Designing a minibinder against a LapB rubredoxin metal binding domain-containing protein

How can a small helical protein cover exposed hydrocarbon while accommodating the charges around it? That is the problem posed by this mostly helical site, where leucine, valine, alanine and phenylalanine lie among arginines and glutamates. The target is the LapB rubredoxin metal binding domain-containing protein of a Candidatus Rokubacteria bacterium, possibly just one domain of it. All structures and binding effects here are computed predictions, so experiments might show something different.

Target sequence: MPAGRSRTSRARRALAVALGRVFLELEMLDEAADQFEKVEVRAPGSAVVHALLGAVFERRGETREAFEEYRRALLLGHAFDWPFRCEACGAAAPMWQDRCAQCRRWNSLRAAGA

Starting binder sequence: MSEEEREAVREMVEELEEAIVDEDADAAFRIFRRYYGKKMSKRTLRALAELLPVIRELSDSAEAFRRLSS

In silico complex, binder last:
Amino acid sequence: MPAGRSRTSRARRALAVALGRVFLELEMLDEAADQFEKVEVRAPGSAVVHALLGAVFERRGETREAFEEYRRALLLGHAFDWPFRCEACGAAAPMWQDRCAQCRRWNSLRAAGA
Amino acid sequence: MSEEEREAVREMVEELEEAIVDEDADAAFRIFRRYYGKKMSKRTLRALAELLPVIRELSDSAEAFRRLSS
Repeated sequence: MPAGRSRTSRARRALAVALGRVFLELEMLDEAADQFEKVEVRAPGSAVVHALLGAVFERRGETREAFEEYRRALLLGHAFDWPFRCEACGAAAPMWQDRCAQCRRWNSLRAAGA
Repeated sequence: MSEEEREAVREMVEELEEAIVDEDADAAFRIFRRYYGKKMSKRTLRALAELLPVIRELSDSAEAFRRLSS
């Protein structure tokens, strides 16, 4: 494990996020986006970064792009982990159904516990 | 926020980025102190203060490594 490089990369990402949030708070939107995009290039798939980019696009009035970034953040943040599971076979479902699509047992979907 | 404040924040960020790339925590602290002491609005100072935990974490890591090496 490249300890020196790993520490520098983590520090650089943490700084870029912090700087982007400062720029966003000060409504320096282009500078905020530049910082968040640096993180995205280096480490794609951060839910927080996509949420922050969504906030930038929203404040710019770019609603379609804001929606896409927020949606991406929700996917990455497990917001769509589905709340129903079949008690008979364990299949996940995005909404309640009267019959499990996997094992076809009736009335077997239950809300997923914590 | 004035345009002068915006320029100062941009300059500070550019310098901080360079210090972090160079892994120079002492430089990062010197930059923070220099810009934090300038006349700026209360809003700007509050936003900049949120950088302090990140800079401290970098400095603490360098100090911890130095202690283990001595």

The 70-residue binder meets the target mainly through helices 1 and 3. Every swap is in the binder, and each mutant is made from and compared with the working design, the best one so far.

1. What does Leu48→Phe do in helix 3? Prediction: The mutant ranks worse and is set aside. Leucine only grazes the target's Val22, whereas phenylalanine rests against it, but binder Ala47 loses contact with target Leu26. The larger ring may gain its contact at the expense of its neighbor's fit.

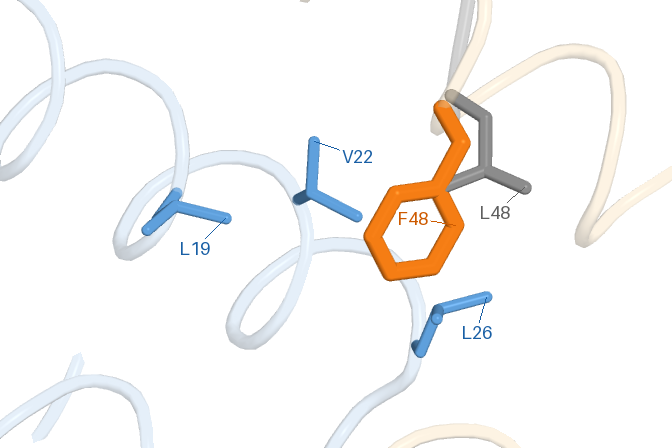
Leu48→Phe near target Leu19, Val22 and Leu26, with the old side chain gray, the new one orange and target residues blue. Here and below, any dashes link polar atoms that lie close in one sampled model; the text counts only contacts that most of the models share.

2. How does Arg6→Ile/Val9→Leu/Arg10→Asn fare in helix 1? Prediction: It ranks far worse, and no reliable bound arrangement emerges. In the working design, Val9 sits against the target's Phe23 and Leu26, both arginines lean on target Met28, and Arg10 forms a salt bridge with target Glu31. Disturbing this whole cluster probably removes an anchor, though no single swap can be blamed.

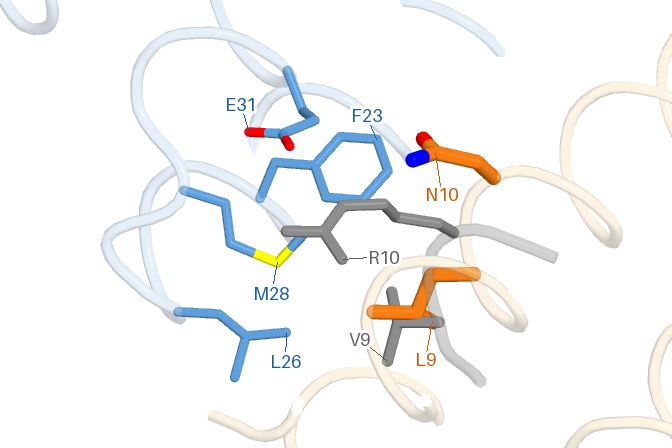
Val9→Leu and Arg10→Asn with target Phe23, Leu26, Met28 and Glu31.

3. What follows from Val54→Thr in helix 3? Prediction: Predicted affinity is essentially unchanged, and valine stays. Valine lies against the target's Ala14 and Leu15, while threonine, similar in shape but bearing a hydroxyl, only brushes target Ala14 and Ala18. The looser contact suggests that this position contributes modestly.

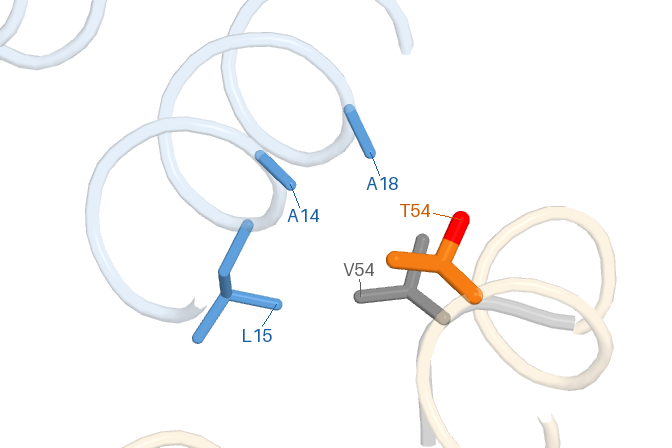
Val54→Thr beside target Ala14, Leu15 and Ala18.

4. Does Ile55→Leu matter in helix 3? Prediction: The swap is expected to enhance affinity and enters the working design. Isoleucine has no lasting target contact, but leucine reaches the target's Leu15, and binder Glu23 gains a salt bridge with target Arg12. Moving the branch point one carbon farther from the backbone may help the side chain meet this nonpolar surface.

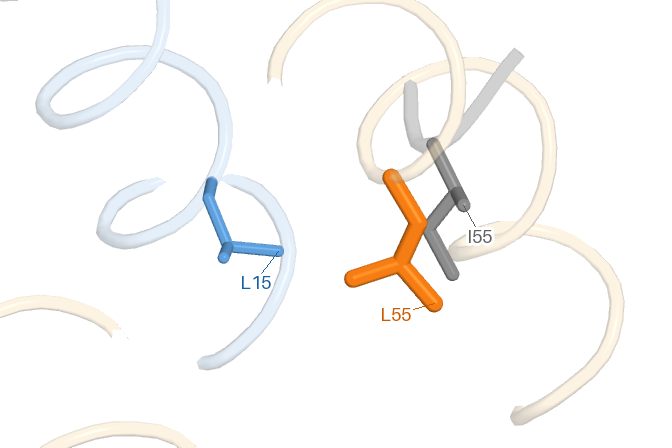
Ile55→Leu beside target Leu15.

5. What is the effect of Val9→Leu/Val54→Ile/Ser61→Glu? Prediction: This mutant is predicted to bind worse and is dropped. Leu9 only skims the target's Phe23, Leu26 and Met28, where valine fits closely. Ile54 keeps target Ala14 but loses Leu15, and Glu61, in helix 3, settles against target Arg7. Despite small gains elsewhere, both contacts acquired with mutant 4 disappear. A poorer fit at position 9 is one plausible cause.

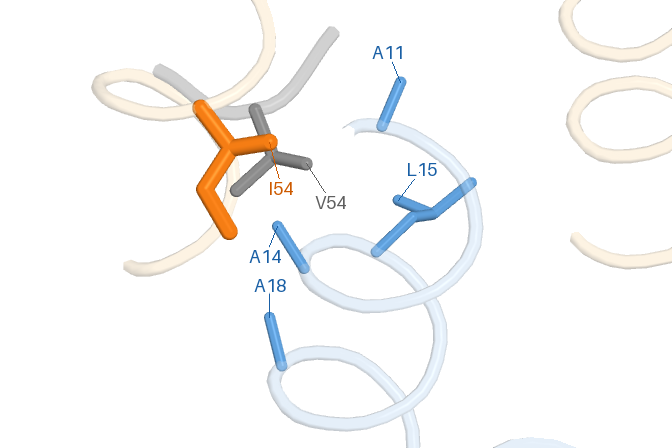
Val54→Ile with target Ala11, Ala14, Leu15 and Ala18.

6. How does helix 1 respond to Arg6→Leu/Val9→Tyr/Ile20→Gln? Prediction: Predicted affinity is far lower, and the mutant is discarded. The binder sits differently, with none of the three new side chains holding a steady contact. Previously, Arg6 and Val9 covered the patch around the target's Met28, and Ile20 lay against target Arg12 and Leu15. A bulky ring at one end of the helix and a polar amide at the other may dislodge it together.

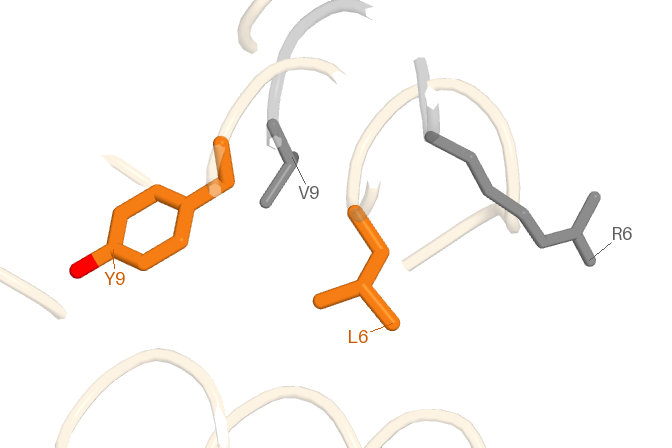
Val9→Tyr and Arg6→Leu with the two binders superimposed and no target residues drawn.

7. What comes of Glu23→Asp/Thr44→Val/Leu48→Met? Prediction: The combination is predicted to stabilize the complex, and all three swaps are carried forward. Asp23, in the loop after helix 1, preserves the salt bridge with the target's Arg12. Val44, in helix 3, touches target Leu26 as threonine did, with a methyl replacing the hydroxyl, which may suit that oily neighbor. Met48 gives up a faint contact with target Val22, while binder Leu58 gains one with target Ala11. These small shifts do not reveal which swap helps.

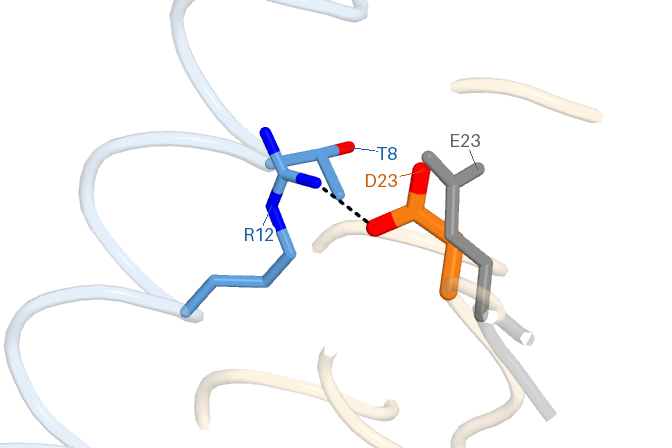
Glu23→Asp near target Thr8 and Arg12.

8. Where does Arg10→Leu/Arg43→Gln/Ala47→Thr rank? Prediction: It ranks far worse and is not kept. Leu10 contacts the target's Phe23 and Met28 but cannot pair with target Glu31, which binder Arg6 takes up instead. In helix 3, Gln43 loses arginine's hold on target Leu26, and Thr47 adds target Val22 to its contacts. Binder Leu16 and Leu55 also lose their nonpolar partners. Removing two arginines near the target's acidic residues may contribute, as may crowding at position 47.

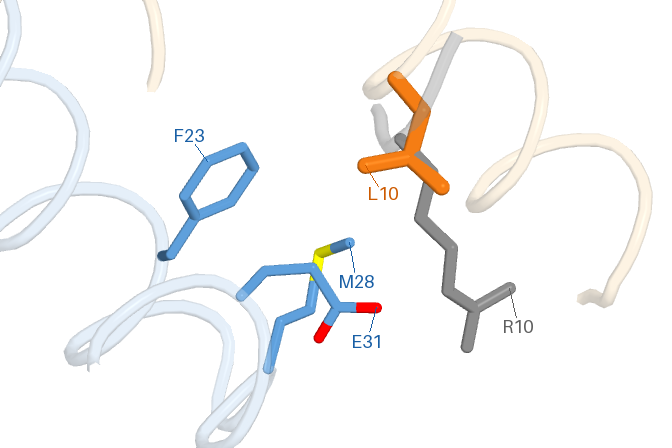
Arg10→Leu with target Phe23, Met28 and Glu31.

9. What happens with Val9→Arg/Val13→Gln/Leu68→Met? Prediction: The mutant is predicted to bind far worse, with no dependable placement on the target, and is dropped. The two helix 1 valines normally cover the target's Leu19, Phe23, Leu26 and Met28, while Leu68 in helix 3 has no regular contact. Putting charged and polar groups against that hydrophobic patch is the likeliest explanation.

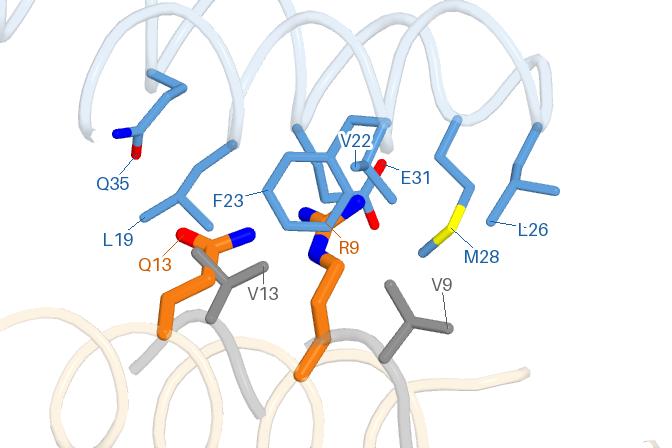
Val9→Arg and Val13→Gln overlaid on the earlier design, with target Leu19, Val22, Phe23, Leu26, Met28, Glu31 and Gln35.

10. What does Val54→Ile do alone? Prediction: The ranking hardly moves, so valine remains. Both side chains contact the target's Ala14 and Leu15, and the extra carbon seems to be accommodated without benefit. This hints that the other swaps caused the decline in mutant 5, although the background has since changed.

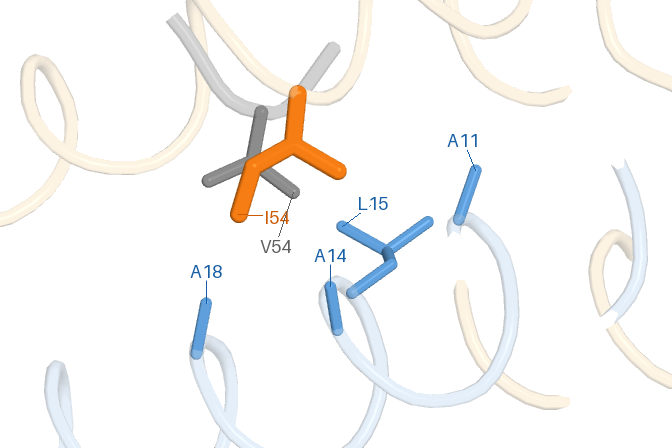
Val54→Ile among target Ala11, Ala14, Leu15 and Ala18.

11. How does Arg10→Lys compare? Prediction: No real change in affinity is expected, and arginine is retained. Lysine reproduces both the contact with the target's Met28 and the salt bridge with target Glu31. A long side chain with a positive tip appears sufficient here.

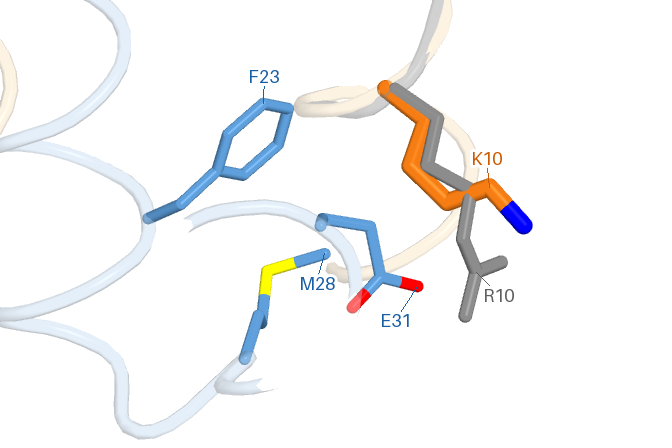
Arg10→Lys with target Phe23, Met28 and Glu31.

12. What results from Val13→Ala/Ile20→Val/Glu50→His? Prediction: Predicted affinity is higher, and this becomes the working design. Ala13 still touches the target's Leu19 and Phe23, while Val20 keeps target Arg12 and Leu15 and trades Ala16 for Ala11. In helix 3, Glu50 had no stable contact, but histidine lies against target Arg21 and Val22 and hydrogen-bonds to target Glu25. Binder Leu16 and Glu17 gain target Leu15, though a few other contacts fade. Smaller side chains may let helix 1 settle while histidine extends the interface, but their contributions cannot be separated.

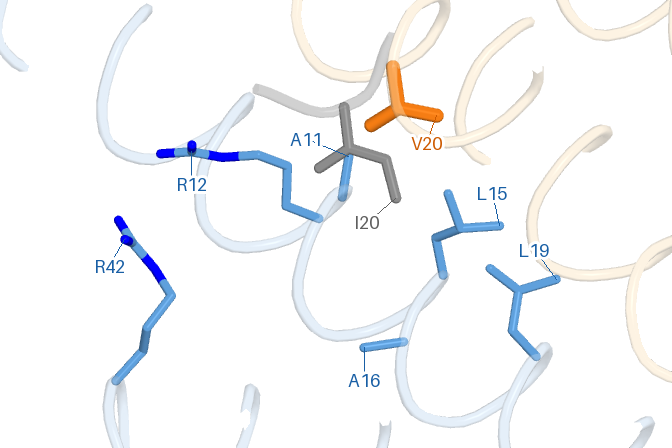
Ile20→Val with target Ala11, Arg12, Leu15, Ala16, Leu19 and Arg42.

13. How does Ala13→Arg/Val54→Leu/Leu58→Val turn out? Prediction: It is expected to reduce affinity and is set aside. Arg13 still reaches the target's Leu19 and Phe23 but brings positive charge close to target Lys38. Leu54 keeps valine's contacts, and Val58 in helix 3 loses a marginal one with target Ala11. Binder Glu17 and Val21 lose contact with target Leu19 and Arg12, respectively. Repulsion and bulk at position 13 are plausible causes.

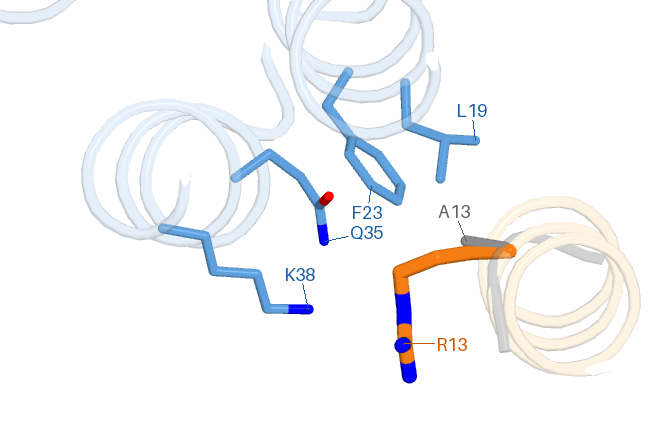
Ala13→Arg with target Leu19, Phe23, Gln35 and Lys38.

14. What is the outcome of Glu17→Ile/Arg43→Lys/Ser61→Trp? Prediction: The mutant ranks about level, leaving the working design in place. Ile17 keeps the target's Leu15 and Leu19 but forfeits a hydrogen bond to target Gln35 and a salt bridge with target Lys38. Lys43 retains target Leu26 without arginine's hydrogen bond to the backbone of target Glu25, and Trp61 loses target Arg7. The contacts do not explain why this costs so little, though exposed polar bonds often add little in water.

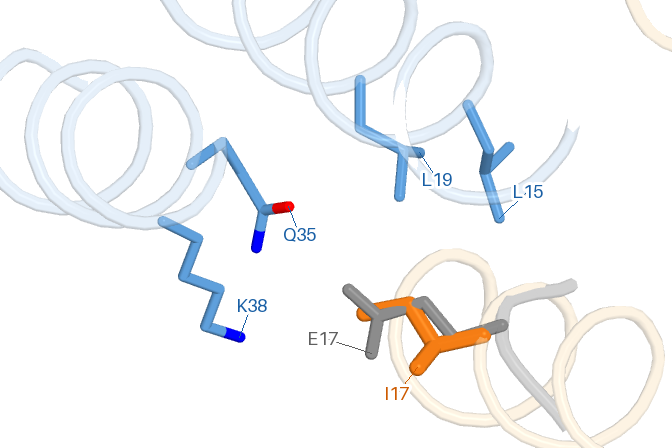
Glu17→Ile with target Leu15, Leu19, Gln35 and Lys38.

15. What does Leu51→Phe do in helix 3? Prediction: It is predicted to destabilize the complex, so leucine stays. Leucine nestles among the target's Ala18, Leu19 and Val22. Phenylalanine keeps these and adds target Leu15, while binder Arg43 gains a salt bridge with target Glu27. The contacts alone do not explain the loss, but the rigid ring may fit this central position awkwardly.

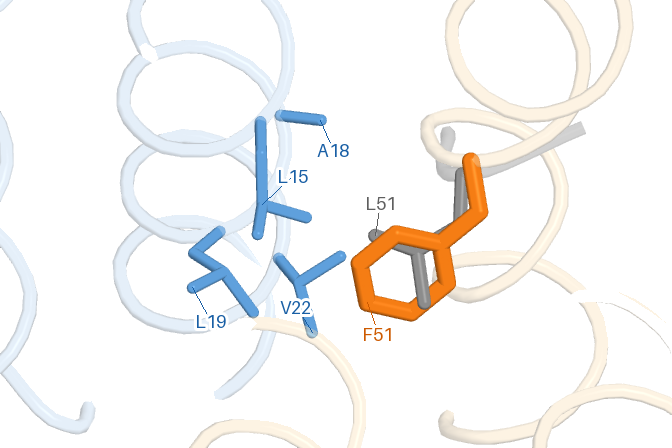
Leu51→Phe among target Leu15, Ala18, Leu19 and Val22.

16. How does Met1→Pro/Val21→Ala/Phe32→Tyr perform? Prediction: Predicted affinity is much the same, and the swaps are not adopted. At the binder's N-terminus, proline touches the target's Leu26 as methionine does. Ala21, in helix 1, only grazes target Thr8 and Arg12, where valine rested on Arg12. Position 32, in helix 2, makes no steady target contact with either ring. These peripheral positions appear tolerant.

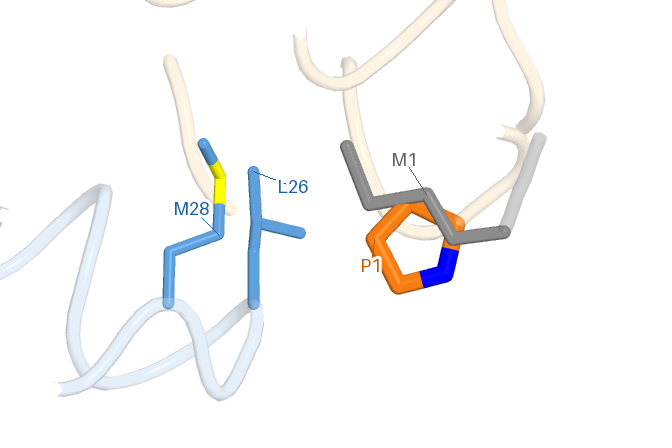
Met1→Pro near target Leu26 and Met28.

The best design overall is mutant 12, which carries Val13→Ala/Ile20→Val/Glu23→Asp/Thr44→Val/Leu48→Met/Glu50→His/Ile55→Leu. It ranks far better than the start, and its interface is predicted with confidence. In this model Asp23 pairs with the target's Arg7, and Leu55 no longer shows a steady target contact.

Final binder sequence: MSEEEREAVREMAEELEEAVVDDDADAAFRIFRRYYGKKMSKRVLRAMAHLLPVLRELSDSAEAFRRLSS

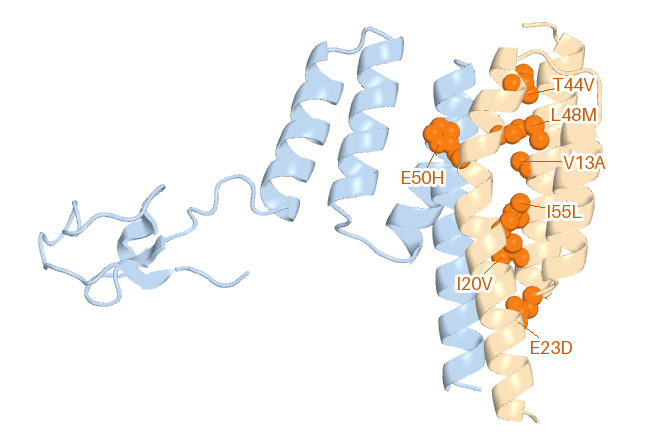
The final complex, with the target pale blue, the binder pale orange and side chains that differ from the start as orange spheres.

What does this target want from a binder? The predictions favor compact nonpolar side chains along its strip of Leu15, Leu19, Val22, Phe23 and Leu26. On the binder, that means valine at 9 and 20 and alanine at 13 in helix 1, with valine at 44, alanine at 47 and leucine at 51 in helix 3. Leucine is preferred to isoleucine at 55, while 54 tolerates valine, isoleucine or threonine.

Around the rim, the predictions favor arginine or lysine at binder position 10 for target Glu31, an acid at 23 near the target's arginines, and histidine at 50 for target Glu25, though the histidine's benefit is seen only alongside other swaps. They disfavor phenylalanine at binder positions 48 and 51 and, on the evidence of combined swaps, larger or polar residues at 9 and 13 and loss of the positive charge at 10. Extra contacts from a bigger side chain do not by themselves raise predicted affinity.